The target was a putative phage metallopeptidase domain-containing protein from Archaea.

Target sequence: MNLDFIRADEAEQKMKDLVETLGWDHINTEFVRCVFSKNSTSRALARIWSTPRIFTAAFNSSPKYVIELLYSKYLNLNEDDKVKVLIHELLHIPKTFSGALKPHIEMNPTLDCKRVDEWYRQYRELKQNNYINRL

Starting minibinder sequence: SSELLEKLLSMSDEEFLELMRSFLSQFGAKDSEDILNPESPDFKEGMQIMQFVFEELAEEGENPEEREFASVMGQAIAAKMLGEEPQ

The predicted pose of the binder on its target:
């Protein structure tokens, strides 16, 4: 079965808003893309990929990241959970923005979920404050 | 260049798979131990996303050398792993 990829423009806008709102200045959103993948056999909701570090060294180019969202699984989420999925993937990007990925620890999903929920709560609080300040 | 593409296309399947495993070991989700196993669906999906990334870089890469290399890699993956004919 072949994957089919579509740019995920709305998710990309959510990602940029998350990075800005949370003050994650180490993430250069110009070099982060969101795409949908169709027909995946993965059980994941999302995956994150980066350009190989040998490639960026050889061509003196910026590291780049792609957040892959599994189409039907992601689209069936409510809006709050869509944000949590993006936070989860963005947490794999190191402070150096080097093209490396911090490892996923699937053996302790409770710890991963707790970290995502803490950032999600901060995001919600900051969005409420920004909205009020702009009124 | 066409020379690099011809070299990649002339590799044995085993040589090409080892090159692709080397690339996957450096970038990609490490959530599944199967992503480096060529018999796994995760490996095949990893190759497909890598092809997509190279195709995007062929159009939107920062410099001409990056764009040309990405174009060659995308075509090689398509031909060797996915059964598509190079142009």
């Amino acid at each position: 079965m072949n994957l089919d990829f579509i740019r995920a423009d709305e998710a990309e806008q959510k990602m940029k808003d998350l990075v800005e709102t949370l003050g994650w200045d180490h993430i250069n959103t110009e070099f982060v893309r969101c795409v949908f993948s169709k027909n995946s056999t993965s059980r994941a909701l999302a995956r994150i990929w980066s350009t190989p570090r040998i490639f960026t060294a050889a061509f003196n180019s910026s590291p780049k990241y792609v957040i892959e969202l599994l189409y039907s699984k992601y689209l069936n989420l409510n809006e709050d959970d869509k944000v949590k999925v993006l936070i989860h993937e963005l947490l794999h990007i190191p402070k150096t923005f080097s093209g490396a990925l911090k490892p996923h620890i699937e053996m302790n999903p409770t710890l991963d979920c707790k970290r995502v929920d803490e950032w999600y709560r901060q995001y919600r609080e900051l969005k409420q404050n920004n909205y009020i300040n702009r009124l | 260049s066409s020379e690099l593409l011809e070299k990649l296309l002339s590799m044995s399947d085993e040589e090409f798979l080892e090159l692709m495993r080397s690339f996957l070991s450096q970038f990609g989700a490490k959530d599944s131990e199967d992503i480096l196993n060529p018999e796994s669906p995760d490996f095949k999906e990893g190759m497909q996303i890598m092809q997509f990334v190279f195709e995007e870089l062929a159009e939107e890469g920062e410099n001409p050398e990056e764009r040309e290399f990405a174009s060659v890699m995308g075509q090689a993956i398509a031909a060797k792993m996915l059964g598509e004919e190079p142009q």

All structures and outcomes described here were predicted, and none was measured.

## Trial 1: A29P

The loop mutation A29P outperformed the starting design in silico and was carried into the parent sequence. Ala29 had rested against target Arg47 and made a backbone hydrogen bond with Ile48. Proline, which has no amide hydrogen, lacked that bond and lay against target Trp49. Ring packing and a stiffer loop may have outweighed the loss.

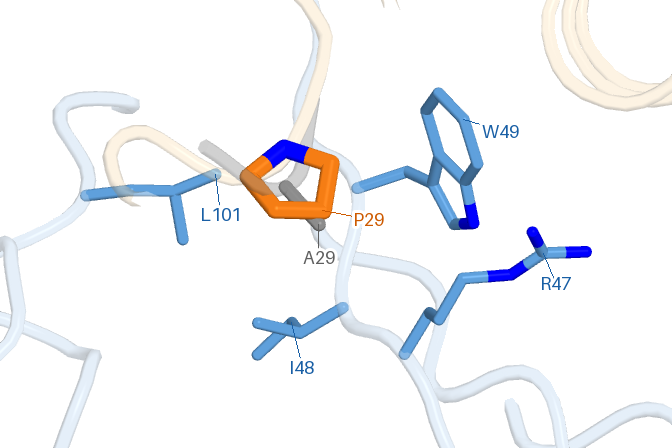
A29P, with the old side chain gray, the new one orange, and target Arg47, Ile48, Trp49 and Leu101 blue. The close-ups each come from a single predicted structure, whose polar contacts are dashed; the description keeps to bonds found in a majority of the models.

## Trial 2: F27M and I49M

Together, F27M and I49M outperformed the parent sequence, and both were kept. In helix 2, Met27 touched less of the target than phenylalanine had, but preserved the backbone hydrogen bond to Ser50 and packing against Pro52. In helix 3, Met49 added target Val66 to isoleucine's partners, Phe5, Trp49 and Glu68. Flexible methionines may have fitted this surface better, though neither was introduced alone.

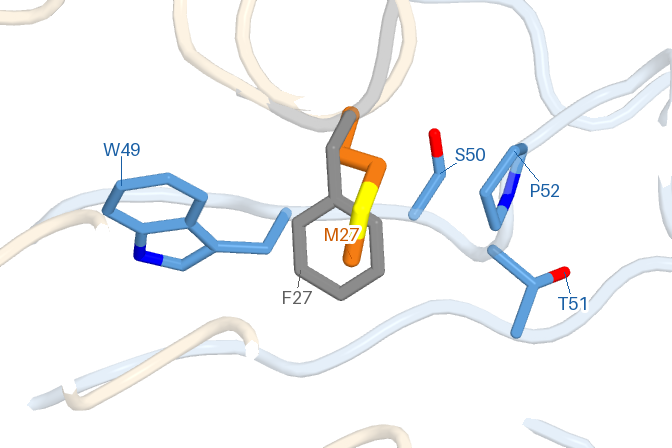
F27M beside target Trp49, Ser50, Thr51 and Pro52.

## Trial 3: Q48T and E62N

The variant with Q48T and E62N underperformed and was dropped. Thr48 lost glutamine's hydrogen bond to the backbone of target Leu3. In a binder loop, Glu62 had hydrogen-bonded to target Ser62 and formed a salt bridge with Lys64, whereas the shorter, neutral asparagine found no lasting partner. Either loss could have been responsible.

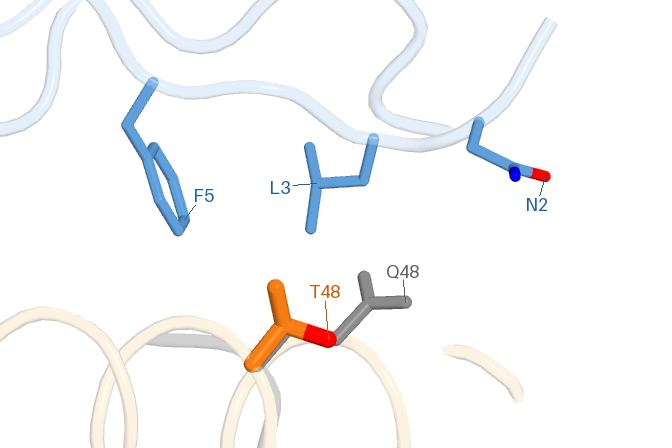
Q48T near target Asn2, Leu3 and Phe5.

## Trial 4: M27W and F52I

Combining M27W with F52I gave a design that underperformed by a wide margin. It could not be placed reliably on the target, so no new contacts could be assigned. Tryptophan may have been too bulky beside target Ser50 and Pro52, or isoleucine a poor substitute for binder Phe52 against target Phe5 and Val35.

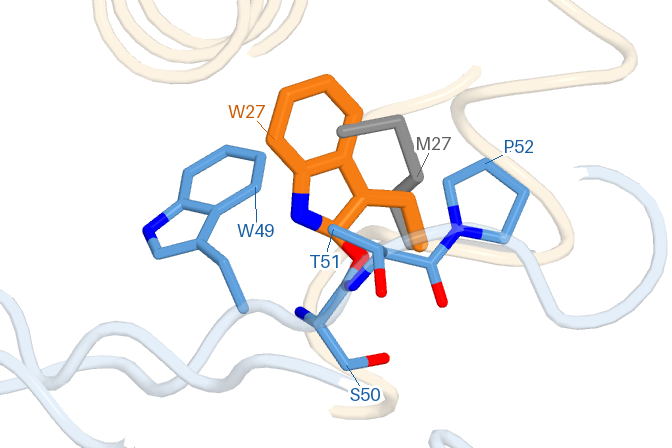
M27W with target Trp49, Ser50, Thr51 and Pro52.

## Trial 5: Q48D and A70S

With Q48D and A70S, the design outperformed the parent sequence in silico and replaced it. Asp48 kept the hydrogen bond to the target's Leu3 backbone and the contact with Phe5. Position 70, in helix 4, only grazed target Phe55 before and after. Elsewhere, binder Asn63 gained a hydrogen bond to target Ser61, and binder Glu62 settled against target Lys64. The benefit may have been indirect, since the mutated residues' own contacts did not explain it.

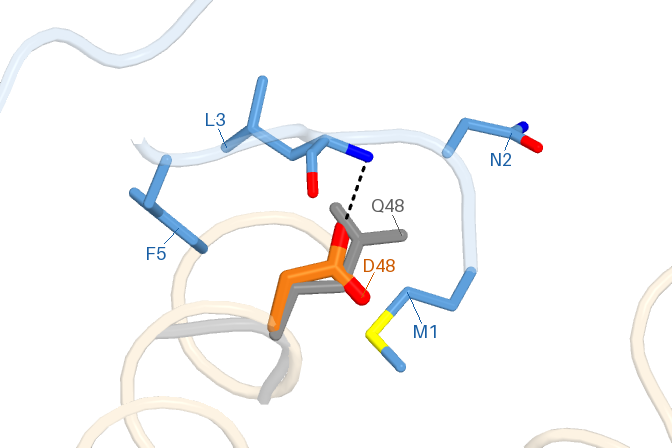
Q48D beside target Met1, Asn2, Leu3 and Phe5.

## Trial 6: M27T

On its own, M27T greatly underperformed the parent sequence. Threonine retained methionine's contacts with target Ser50 and Pro52, but binder Gln26, Asp31 and Asn63 lost hydrogen bonds to the target's Arg53 backbone, His104 backbone and Ser61, respectively. A short, β-branched residue is poorly suited to a helix and may have shifted the surrounding structure.

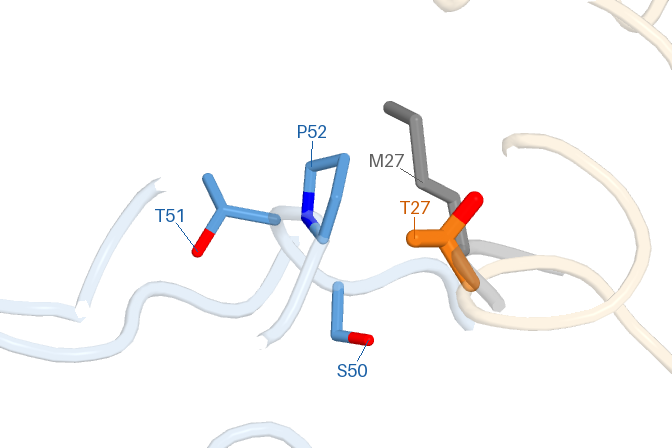
M27T next to target Ser50, Thr51 and Pro52.

## Trial 7: K30A and D48H

The pair K30A and D48H underperformed. The long side chain of loop residue Lys30 had lain against target Leu101 and Pro103, packing that alanine could not supply. His48 touched target Leu3 but lacked aspartate's hydrogen bond to its backbone. Both changes were plausible costs.

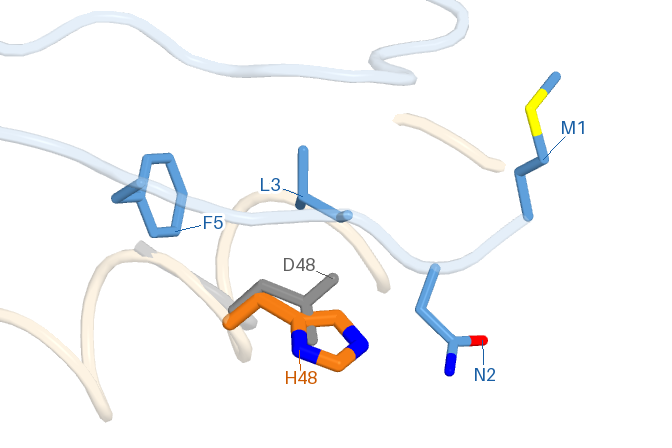
D48H near target Met1, Asn2, Leu3 and Phe5.

## Trial 8: F69M and L82F

Two mutations in helix 4, F69M and L82F, left performance about level and were not kept. Met69 stayed against target Phe55 and Phe59 but lost Ile54. Phe82 reached target Met1 and Asn2, where leucine had made no persistent contact. Loss and gain may have cancelled, or both may have mattered little.

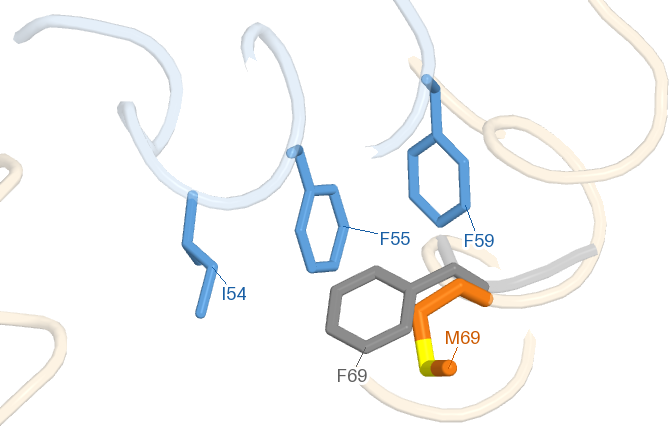
F69M with target Ile54, Phe55 and Phe59.

## Trial 9: K30A and L57Y

When K30A was paired with L57Y, the design underperformed in silico. Tyr57, in helix 3, met target Phe55 and Lys64 as leucine had. Ala30 again gave up lysine's packing, and neighbouring Asp31 lost its hold on target His104. Two setbacks sharing K30A cast suspicion on it without isolating it.

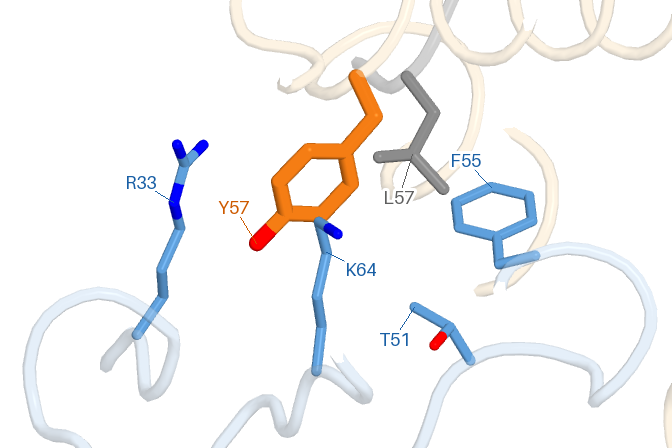
L57Y among target Arg33, Thr51, Phe55 and Lys64.

## Trial 10: G46A and E66D

G46A with E66D underperformed the parent sequence. The new methyl group of Ala46, in helix 3, met target Trp49. In helix 4, Asp66 preserved glutamate's contacts with target Phe55, Phe59 and Ser61 but lost the salt bridge to Lys64, probably because it was one methylene shorter. That loss offered the more visible explanation.

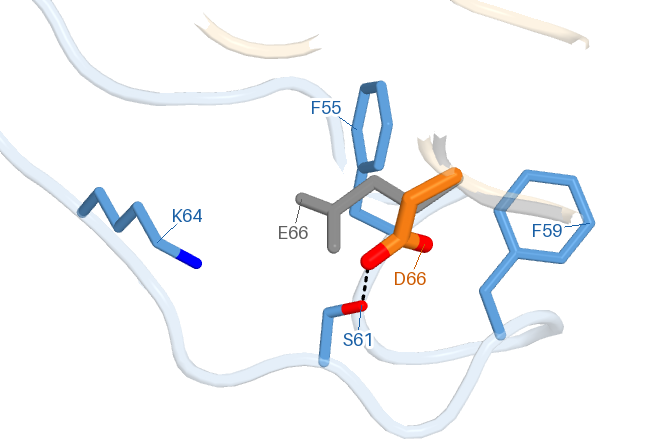
E66D beside target Phe55, Phe59, Ser61 and Lys64.

## Trial 11: M49W and F69V

A design carrying M49W and F69V underperformed severely. Trp49 kept methionine's partners and added target Val35, while the smaller Val69 lost target Ile54. Binder Asp31 and Asn63 also lost hydrogen bonds to the target. The rigid indole may have crowded the interface, and valine may have weakened helix 4 or its packing.

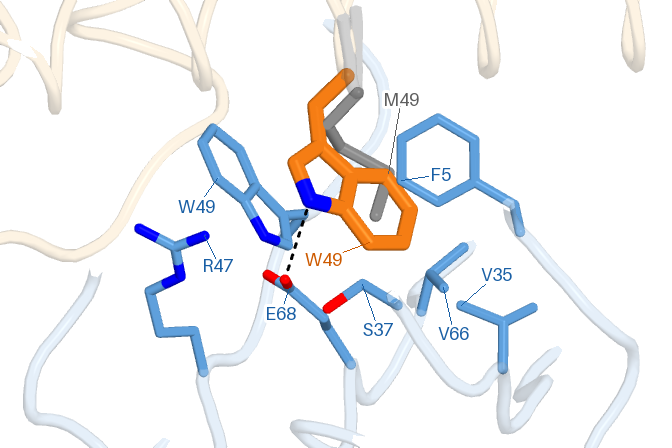
M49W amid target Phe5, Val35, Trp49, Val66 and Glu68.

## Trial 12: Q51V and E66F

Introducing Q51V and E66F made the design underperform. Binder position 51 did not steadily engage the target in either form. Phe66 lay against target Phe55, Phe59 and Ser61 but could not reproduce glutamate's hydrogen bond to Ser61 or salt bridge to Lys64. Aromatic packing apparently did not compensate.

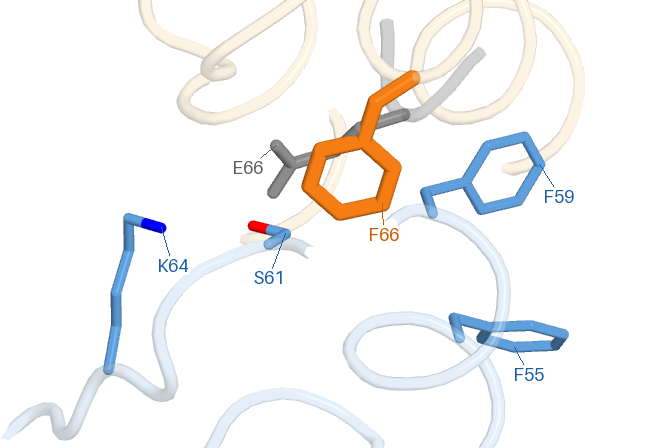
E66F with target Phe55, Phe59, Ser61 and Lys64.

## Trial 13: P41Q and V53W

P41Q and V53W, both in helix 3, underperformed by a large margin. Position 41 remained at the fringe of the interface. Val53 had only brushed target Thr51 and Val66, whereas tryptophan pressed against Trp49 to Thr51 and Lys64 to Val66. Binder Phe23, Gln26 and Met27 each lost a former interaction, suggesting that the extra bulk displaced helix 2.

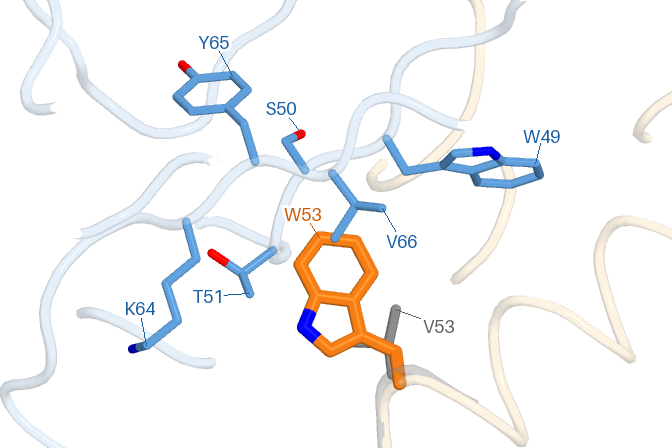
V53W near target Trp49, Ser50, Thr51, Lys64, Tyr65 and Val66.

## Trial 14: D42E and E62Q

The combination of D42E and E62Q roughly matched the parent sequence, which was retained. Glu42 lost aspartate's marginal contacts with target Ser42 and Arg47. Gln62 kept the hydrogen bond to the target's Ser62 backbone and replaced the Lys64 salt bridge with a hydrogen bond. Given asparagine's disengagement in trial 3, reach seemed more important here than charge.

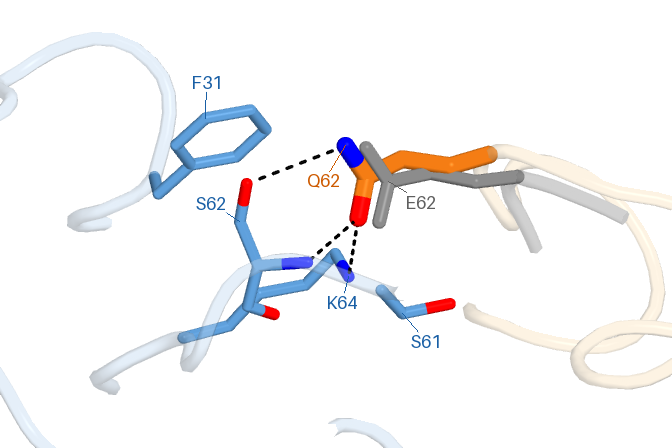
E62Q beside target Phe31, Ser61, Ser62 and Lys64.

## Trial 15: D42E

Tested alone, D42E performed on a par with the parent sequence and was not adopted. This helix 3 position again lost its faint contacts with target Ser42 and Arg47, which apparently counted for little. The result implied that E62Q had also been nearly neutral.

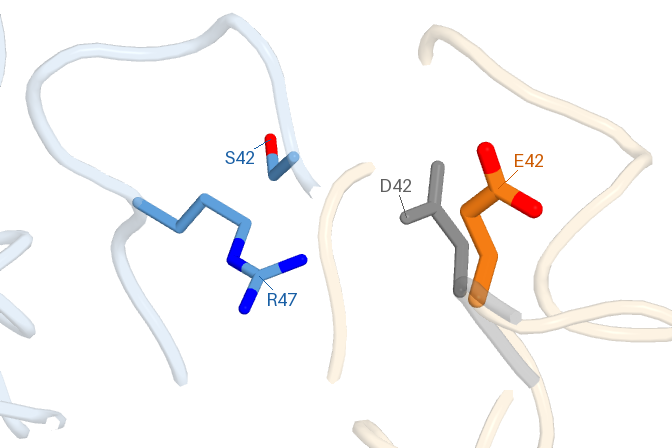
D42E near target Ser42 and Arg47.

## Trial 16: E66F and E85T

In silico, E66F with E85T underperformed. Position 85, in the binder's tail, had no stable target partner before or after. Phe66 touched target Phe59 and Ser61 but again forfeited the polar bonds to Ser61 and Lys64. Every replacement of Glu66 had lost the salt bridge and underperformed, pointing to its importance, although each came with a second mutation.

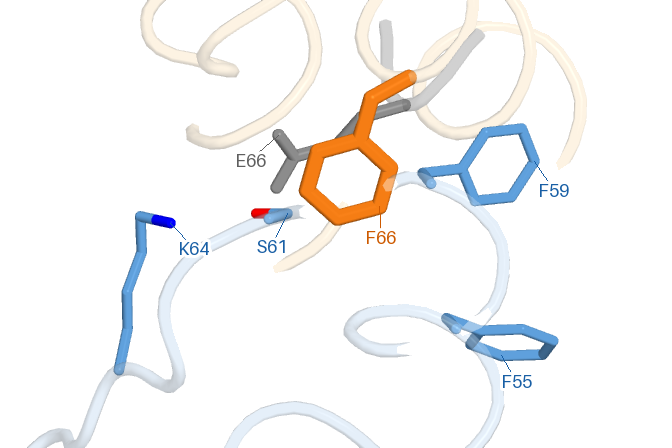
E66F among target Phe55, Phe59, Ser61 and Lys64.

## The resulting design

The best design came from trial 5. It carried F27M, A29P, Q48D, I49M and A70S, and far outperformed the starting design in silico.

Final sequence: SSELLEKLLSMSDEEFLELMRSFLSQMGPKDSEDILNPESPDFKEGMDMMQFVFEELAEEGENPEEREFSSVMGQAIAAKMLGEEPQ

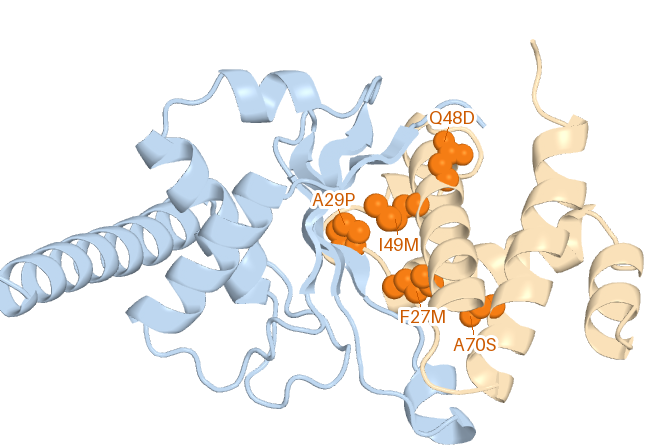
The final complex, with the target pale blue, the binder pale orange and the mutated side chains as orange spheres.

The predictions favored a nonpolar core of well-fitted side chains: binder Met27 against target Ser50 and Pro52, Pro29 against target Trp49, and Met49 and Phe52 on the target strands around Phe5. Binder Phe54, Leu57 and Phe69 covered the target helix around Phe55.

Around this core, they favored aspartate at binder position 48 to hydrogen-bond with the target's Leu3 backbone, glutamate at 66 to reach target Lys64, and glutamate or glutamine at 62. Binder Lys30 and Asp31 held the target loop from Leu101 to His104. Salt bridges from binder Glu45 to target Arg47, and from Glu56 and Glu60 to target Arg33, were present but untested.

The predictions disfavored threonine at binder position 27 most directly. On the evidence of paired mutations, they also argued against tryptophan at 27, 49 or 53, against shortening Lys30 or Glu62, and against replacing Glu66. Extra contacts from larger side chains did not by themselves improve predicted binding.